Designing a minibinder against a Klebsiella glycosyltransferase

The target is a family 32 glycosyltransferase from Klebsiella pneumoniae, possibly a single domain of it. The site spans several strands and their flanking loops and helices, and mixes hydrophobic with acidic side chains.

Target sequence: MIPKIIHCIWLGGRELPALERKCIESWSIYNPDYKVIIWDEKNLVINDPEYNSAYEKKQWAYCADLARMKILYEYGGFYLDTDMEAIASFDNLLSYSFFAGKEDDEMINGAILGAEKDMNLYFLFMKK

Starting binder, 76 residues: MPPGLPLLDFPRDPRRPRRDGDAERIALGPDGGALPRKRYFRPRTPEERERGRAAIRAIEAEPDLERAVEIVLDSL

Predicted starting complex, target first:
């Protein structure tokens, strides 16, 4: 089962805008028994040359792409982009081993991901 | 046959008026219940959409979970 943990990533040192704060608050409103973790430079430790190079170049989106896979591998749970507003409980998704989003049957979308702990998503992602 | 990797659909809701930016999308759960919404999606090129359609077909046809996950990750 997917753990009751919701992860998001906010890098670059800027204050969370009002929209993103509202979205993150909604996760707890609809999922009060889930842990919500906002990862930033204070609590995210990645010892990987590819990540460090991307961070030095201020490639925040690529840093988040790498970090979410490592976080989901280590902890499992849900990854959400910070502009995702919850409007219902995620409990019906807990029985999956992994899921992702899609848009218009034309694009895979990583704005929401779910994974069990110890799926080696980081290593699989880096091989591409 | 083992179940395929679930992909949560973000359909466009034609009954919701467009607001600032692109149309709002609501993710649907496996039972059709509403889940999180995302207000903005970046535009996709025709080439990106063609690759995405091929990837979704491959994922939905793939019985092995680890291989389906690999296709998802190649598509992100």
């Amino acid at each position: 089962m997917i753990p009751k943990i919701i992860h998001c990533i906010w890098l670059g040192g800027r204050e969370l805008p009002a929209l993103e704060r509202k979205c993150i608050e909604s996760w707890s409103i609809y999922n009060p028994d889930y842990k919500v973790i906002i990862w930033d430079e204070k609590n995210l430790v990645i010892n990987d040359p590819e990540y460090n190079s991307a961070y030095e170049k201020k490639q925040w989106a690529y840093c988040a792409d790498l970090a979410r896979m490592k976080i989901l591998y280590e902890y499992g749970g849900f990854y959400l982009d910070t502009d995702m507003e919850a409007i219902a409980s995620f409990d019906n998704l807990l029985s999956y081993s992994f899921f992702a989003g899609k848009e218009d049957d034309e694009m895979i979308n990583g704005a929401i991901l779910g994974a069990e702990k110890d799926m080696n998503l980081y290593f699989l992602f880096m091989k591409k | 046959m083992p179940p395929g990797l679930p992909l949560l659909d973000f359909p466009r809701d034609p009954r919701r008026p467009r607001r600032d930016g692109d149309a709002e999308r609501i993710a649907l759960g496996p039972d059709g219940g509403a889940l999180p919404r995302k207000r903005y999606f970046r535009p996709r090129t025709p080439e990106e959409r063609e690759r995405g359609r091929a990837a979704i077909r491959a994922i939905e046809a793939e019985p092995d979970l680890e291989r389906a996950v690999e296709i998802v990750l190649d598509s992100l």

Every structure and binding effect here is predicted, and none is measured. Each mutant carries edits to the binder and is compared with the parent, the best design up to that point.

Mutant 1. What do p.Arg44Phe, in a loop, and p.Ile59Leu, in the first helix, do together? Result: The mutant ranks about level with the parent and is set aside. Phe44 keeps arginine's contact with target Met107 but loses the salt bridge to target Glu103. Leu59 only grazes target Ile108, against which isoleucine rested. Neither original contact appears essential.

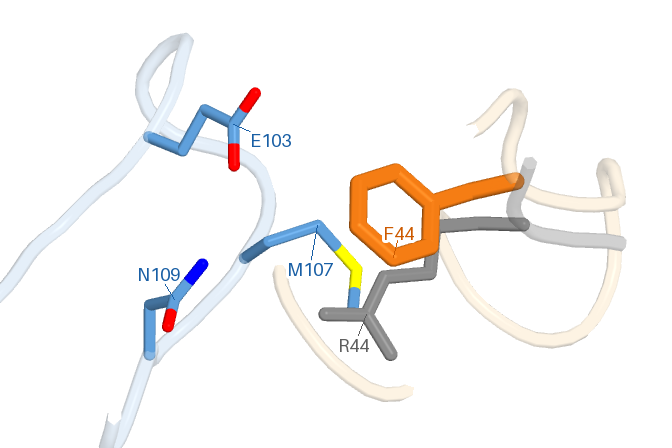
The p.Arg44Phe edit near target Glu103, Met107 and Asn109, with the old side chain gray, the new one orange and target residues blue. Only one of the repeated predictions is pictured each time, with dashes for its possible hydrogen bonds; only those that persist from model to model count as bonds in the text.

Mutant 2. How does the binder fare with p.Lys38Asp in the third strand and p.Leu76Glu at the C-terminus? Result: It underperforms badly in silico, with no reliable binding pose, and is dropped. In the parent, Lys38 forms salt bridges with target Asp81 and Asp83, while Leu76 brushes target Met69 and Ile108. Charge repulsion or an acid in hydrophobic surroundings could be responsible, but the edits cannot be separated here.

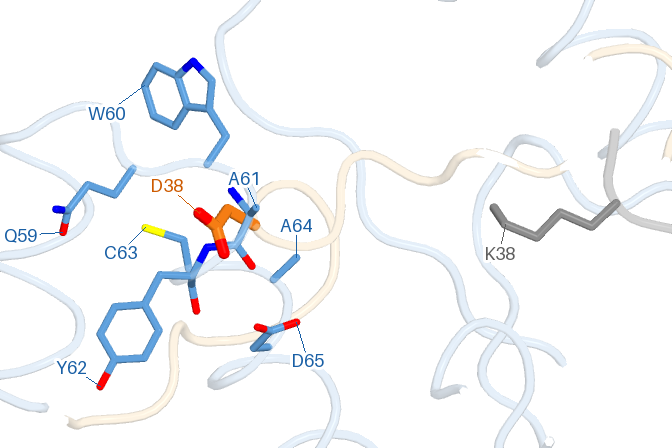
The p.Lys38Asp edit, laid onto the parent's pose, near target Trp60, Tyr62 and Asp65.

Mutant 3. What follows from p.Pro6Val in the first strand? Result: The modelled interface improves greatly, and this mutant becomes the parent. Valine keeps proline's contacts with target Tyr96 and Phe99 and adds backbone hydrogen bonds to target Phe98 and Ala100. Binder Gly4 also gains backbone bonds to target Ser97 and Phe98. Valine suits strands and has the amide hydrogen that proline lacks, which probably lets the strand pairing extend.

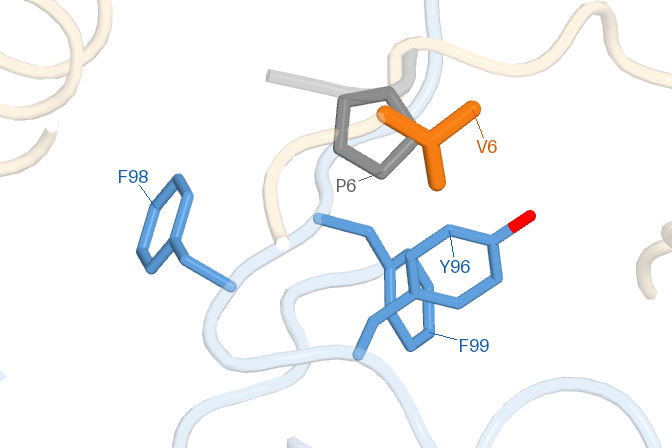
The p.Pro6Val edit beside target Tyr96, Phe98 and Phe99.

Mutant 4. What about p.Glu48Leu in the first helix with p.Leu76Met at the C-terminus? Result: The pair is predicted to be tolerated, without gain, so the parent stays. Position 48 remains peripheral. Met76 keeps leucine's contact with target Leu113 and also lies against target Ile108 and Gly110. The pose shifts, adding backbone bonds around the binder's third strand but breaking the bridge from Lys38 to target Asp81, so gains and losses may cancel.

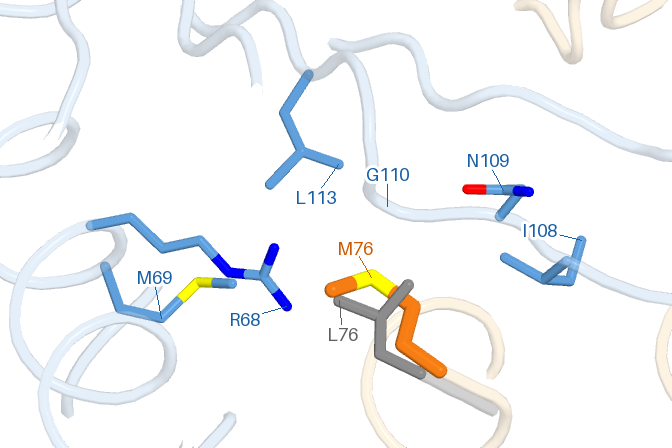
The p.Leu76Met edit among target Ile108, Gly110 and Leu113.

Mutant 5. How do p.Ile59Glu in the first helix and p.Asp74Asn in the second compare with the parent? Result: They are strongly disfavored by the calculation, which finds no dependable pose, and are discarded. Ile59 sat against target Ile108, whereas Asp74 hardly reached target Lys128. Since leucine was accepted at 59, a charge at this hydrophobic contact is the likelier cause, though it is not tested alone.

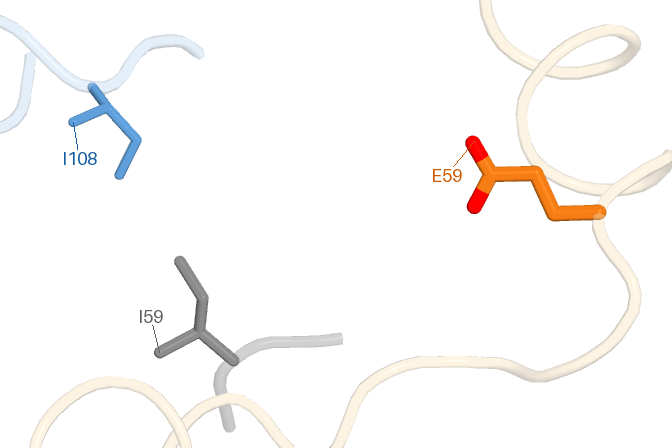
The p.Ile59Glu edit, laid onto the parent's pose, beside target Ile108.

Mutant 6. What happens with p.Gly29Val in a loop, p.Val69Phe in the second helix and p.Leu76Glu at the C-terminus? Result: This mutant ranks far lower and is rejected. Val29 gains contact with target Leu93. Phe69 keeps target Phe98 but exchanges target Met119 for Met69 and Leu124. Glu76 leaves target Leu113 and bridges to target Arg68, close to the like charge of target Asp65. Binder Gly4 loses its backbone bonds. Glu76 also featured in mutant 2, making it a suspect, although the bulkier Phe69 may contribute.

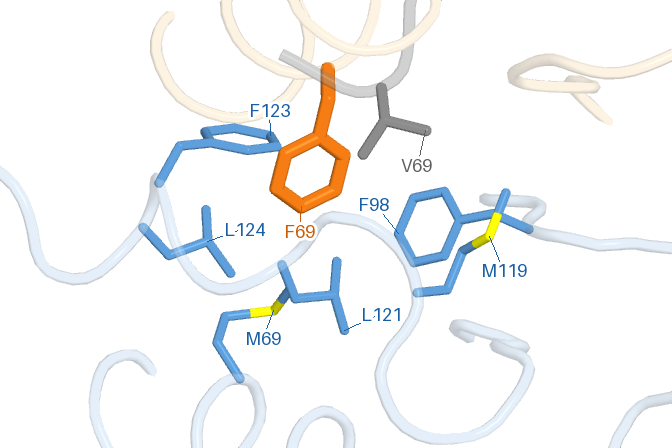
The p.Val69Phe edit among target Met69, Phe98, Met119 and Leu124.

Mutant 7. What is the effect of p.Gly29Ile in a loop with p.Arg53Asn in the first helix? Result: The ranking hardly moves, and the parent is retained. Ile29 meets target Asn92, where glycine had no steady partner. Asn53 replaces a salt bridge to target Glu106 with a hydrogen bond to the backbone of target Asp105. That bridge seems dispensable, perhaps because binder Arg49 also engages the glutamate.

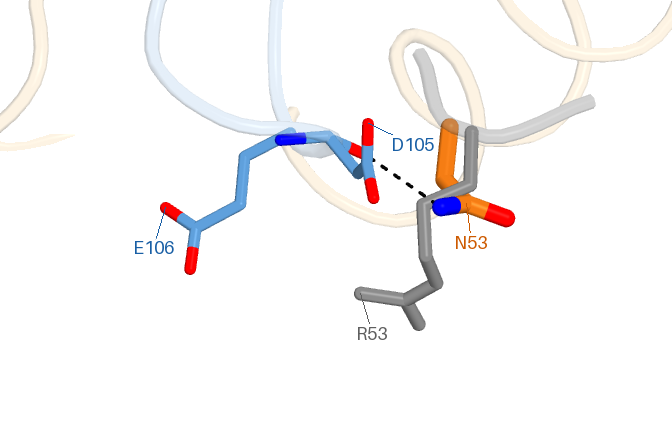
The p.Arg53Asn edit near target Asp105 and Glu106.

Mutant 8. Where do p.Pro36Lys in the third strand, p.Arg44Lys in a loop and p.Asp74Glu in the second helix leave the design? Result: The calculation has no clear preference, so the parent stands. Lys36 abandons proline's hydrophobic contacts with target Met84, Phe90 and Ile112, instead touching target Ile87 and bonding to the backbone of target Glu85. Binder Leu35 moves against target Met84, possibly compensating. Lys44 loses the bridge to target Glu103, and position 74 stays marginal.

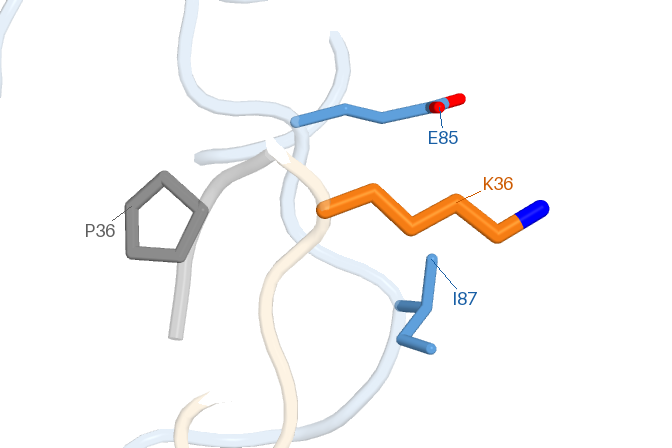
The p.Pro36Lys edit near target Glu85 and Ile87, with the parent laid onto the new pose.

Mutant 9. How do p.Pro30Lys in a loop and p.Arg37Gln in the third strand perform? Result: They match the parent in silico and are not kept. Lys30 trades proline's contact with target Tyr96 for a backbone hydrogen bond to target Asn92. Gln37 leans on target Ile87, without arginine's backbone bond to target Glu85. These look like even exchanges.

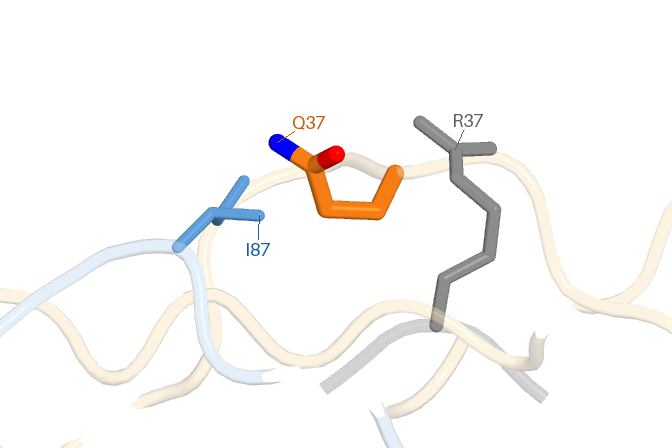
The p.Arg37Gln edit beside target Ile87, with the parent laid onto the new pose.

Mutant 10. What does p.Glu48Ala do in the first helix? Result: The modelled interface is no better or worse, and the parent remains. Glutamate only skimmed target Glu106 and Met107, and alanine skims the former. As with leucine earlier, this side chain appears to matter little.

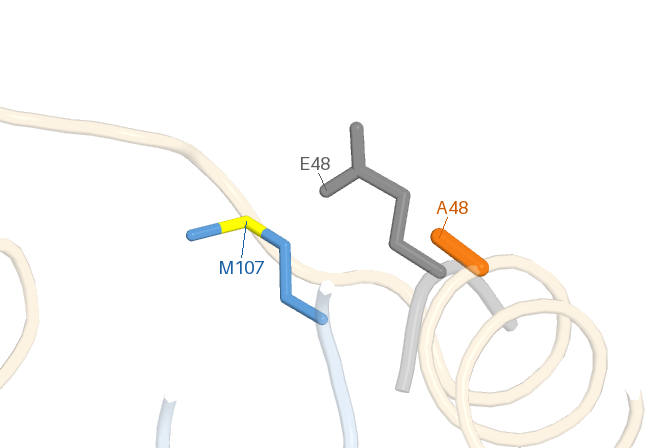
The p.Glu48Ala edit near target Met107.

Mutant 11. What comes of p.Leu7Pro in the first strand, p.Arg25His in the second and p.Arg44Ser in a loop? Result: The combination is predicted to be highly damaging and is dropped. Leu7 nestled against target Ala100, Lys102 and Ile108, but Pro7 meets target Leu93 in a shifted pose. Binder Val6 now pairs with target Lys102, and Gly4 loses its backbone bonds. His25 and Ser44 forfeit bridges to target Asp104 and Glu103, respectively. Proline plausibly pushes the strand out of register, though its effect is not isolated.

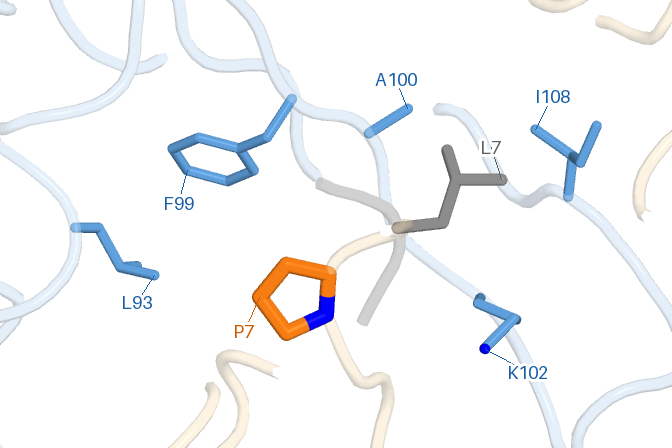
The p.Leu7Pro edit with target Leu93, Ala100, Lys102 and Ile108.

Mutant 12. How does p.Lys38Leu affect the third strand's contacts? Result: The edit is tolerated in silico but brings no advantage and is not kept. Leucine still touches target Met84 while giving up the bridges to target Asp81 and Asp83. Those bridges evidently add little, or new contacts, such as binder Ile26 with target Ile87, offset their loss.

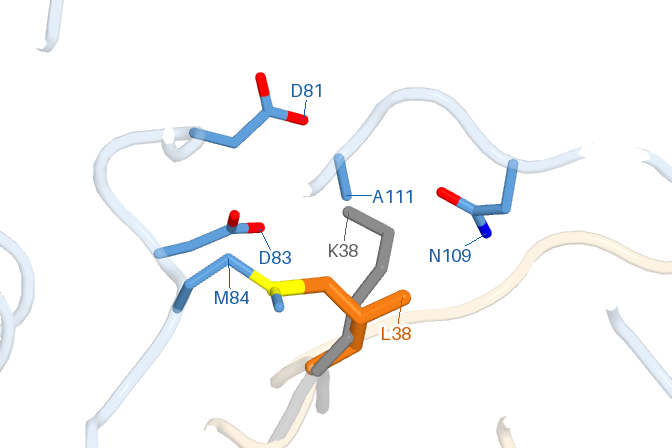
The p.Lys38Leu edit near target Asp81, Asp83 and Met84.

Mutant 13. And p.Lys38Arg at the same position? Result: It ranks alongside the parent, which stays. Arginine turns from the target's aspartates to lie against target Leu19 and bridge to target Glu20, apparently an equivalent arrangement.

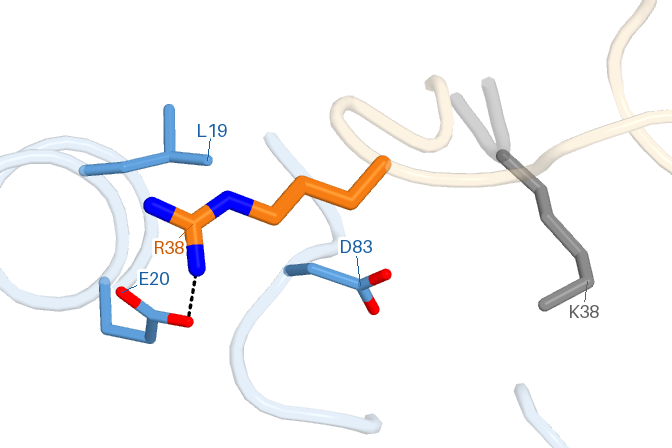
The p.Lys38Arg edit near target Leu19, Glu20 and Asp83, with the parent laid onto the new pose.

Mutant 14. What does p.Arg25Tyr change in the second strand? Result: The prediction is essentially unchanged, and so is the parent. Tyrosine loses the bridge to target Asp104 and scarcely reaches it. Losing that bridge is therefore unlikely to explain mutant 11 by itself.

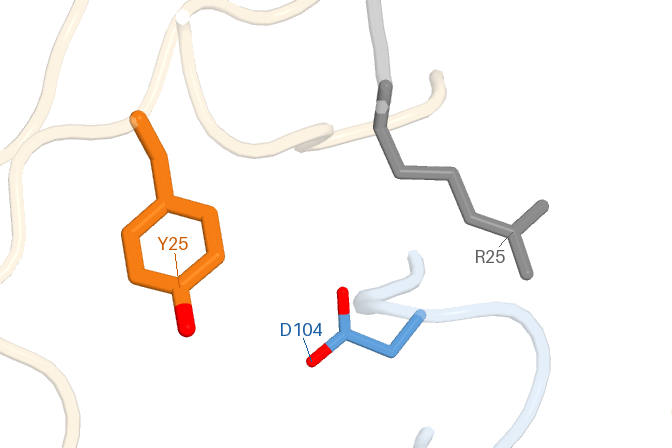
The p.Arg25Tyr edit beside target Asp104, with the parent laid onto the new pose.

Mutant 15. What follows a charge reversal, p.Lys38Glu? Result: The calculation neither favors nor disfavors it, and it is set aside. Glutamate loses lysine's bridges and makes no steady target contact, perhaps avoiding the nearby acids. This shifts suspicion in mutant 2 toward Glu76, although that mutant had aspartate at 38 and an earlier parent.

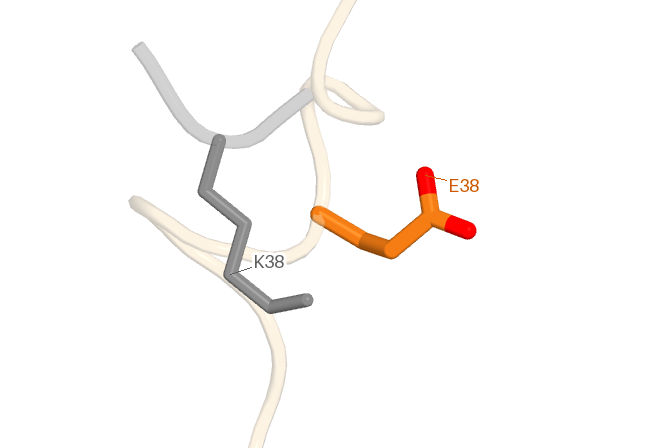
The p.Lys38Glu edit, with the parent laid onto the new pose and no target residue close enough to draw.

Mutant 16. How do p.Pro36Ile in the third strand and p.Tyr40Arg in the following loop fare? Result: The mutant outperforms the parent in silico and replaces it. Ile36 keeps proline's contacts with target Met84, Phe90 and Ile112 and adds target Leu80 and Glu85. Where tyrosine had no steady partner, Arg40 touches target Leu19, bridges to target Glu20 and hydrogen-bonds through its backbone to target Asp83. Binder Leu35 gains backbone bonds to target Ile87 and Ala88. Fuller packing, strand pairing and complementary charge may all contribute.

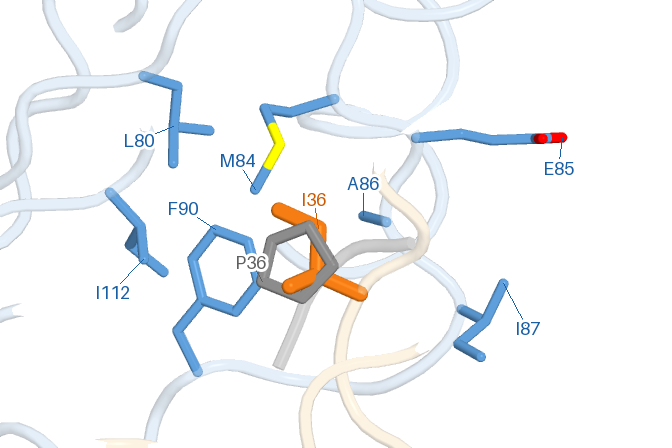
The p.Pro36Ile edit among target Leu80, Met84, Phe90 and Ile112.

Mutant 17. What do p.Gly4Asp in the N-terminal loop, p.Leu28Arg in the second strand and p.Val72Ile in the second helix do? Result: The set is predicted to be advantageous and is carried forward. Asp4 keeps glycine's backbone bonds and adds a side-chain hydrogen bond and packing with target Ser97. Position 28 still has no steady target contact, and Ile72 rests on target Phe98 as valine did. Asp4 offers the most visible explanation, but no edit is tested separately.

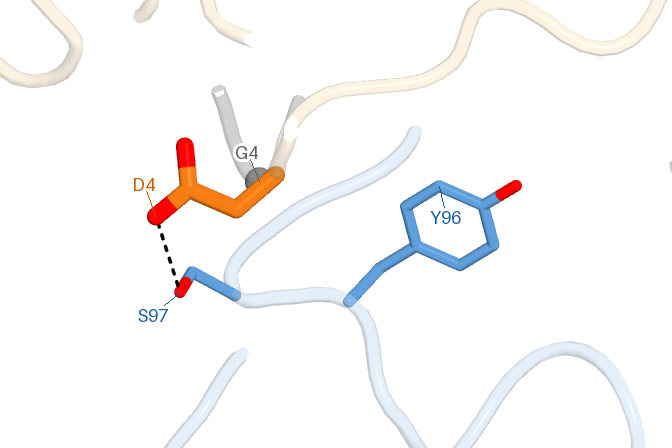
The p.Gly4Asp edit beside target Tyr96 and Ser97.

Mutant 17 is the best design overall, ranking far higher than the start with a confidently predicted interface. It carries p.Gly4Asp, p.Pro6Val, p.Leu28Arg, p.Pro36Ile, p.Tyr40Arg and p.Val72Ile.

Final binder: MPPDLVLLDFPRDPRRPRRDGDAERIARGPDGGALIRKRRFRPRTPEERERGRAAIRAIEAEPDLERAVEIILDSL

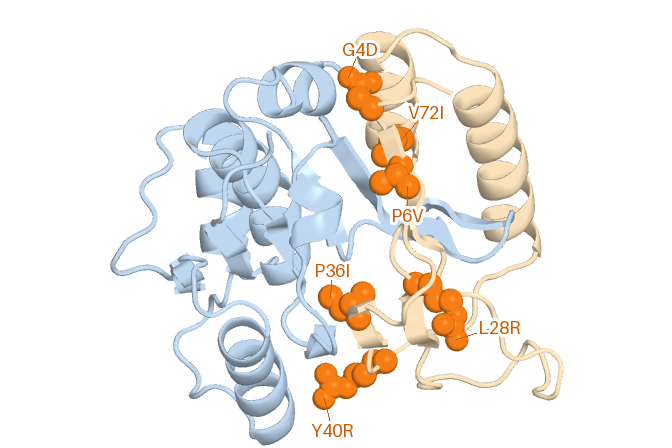
The final complex, with the target pale blue, the binder pale orange and side chains that differ from the start as orange spheres.

For this target, the predictions favor backbone pairing along two stretches: binder residues 4 to 10 with target Ser97 to Lys102, and binder residues 35 to 40 with target Asp83 to Ala88. Hydrophobic, strand-compatible side chains suit binder positions 6, 7, 8 and 36, with the clearest evidence for valine at 6. Aspartate at 4 and arginine at 40, facing target Ser97 and Glu20 respectively, appear useful, though each arrived with other edits. The binder's helices supply hydrophobic contacts, from Ile56 and Ile59 to target Ile108, and from Val69, Ile72 and Leu73 to the patch around target Phe98 and Leu124.

Salt bridges from binder positions 25, 38, 44 and 53 appear individually dispensable. The predictions argue against proline in the first strand and, less certainly because the edits came in combinations, against glutamate at 59 or 76 and phenylalanine at 69.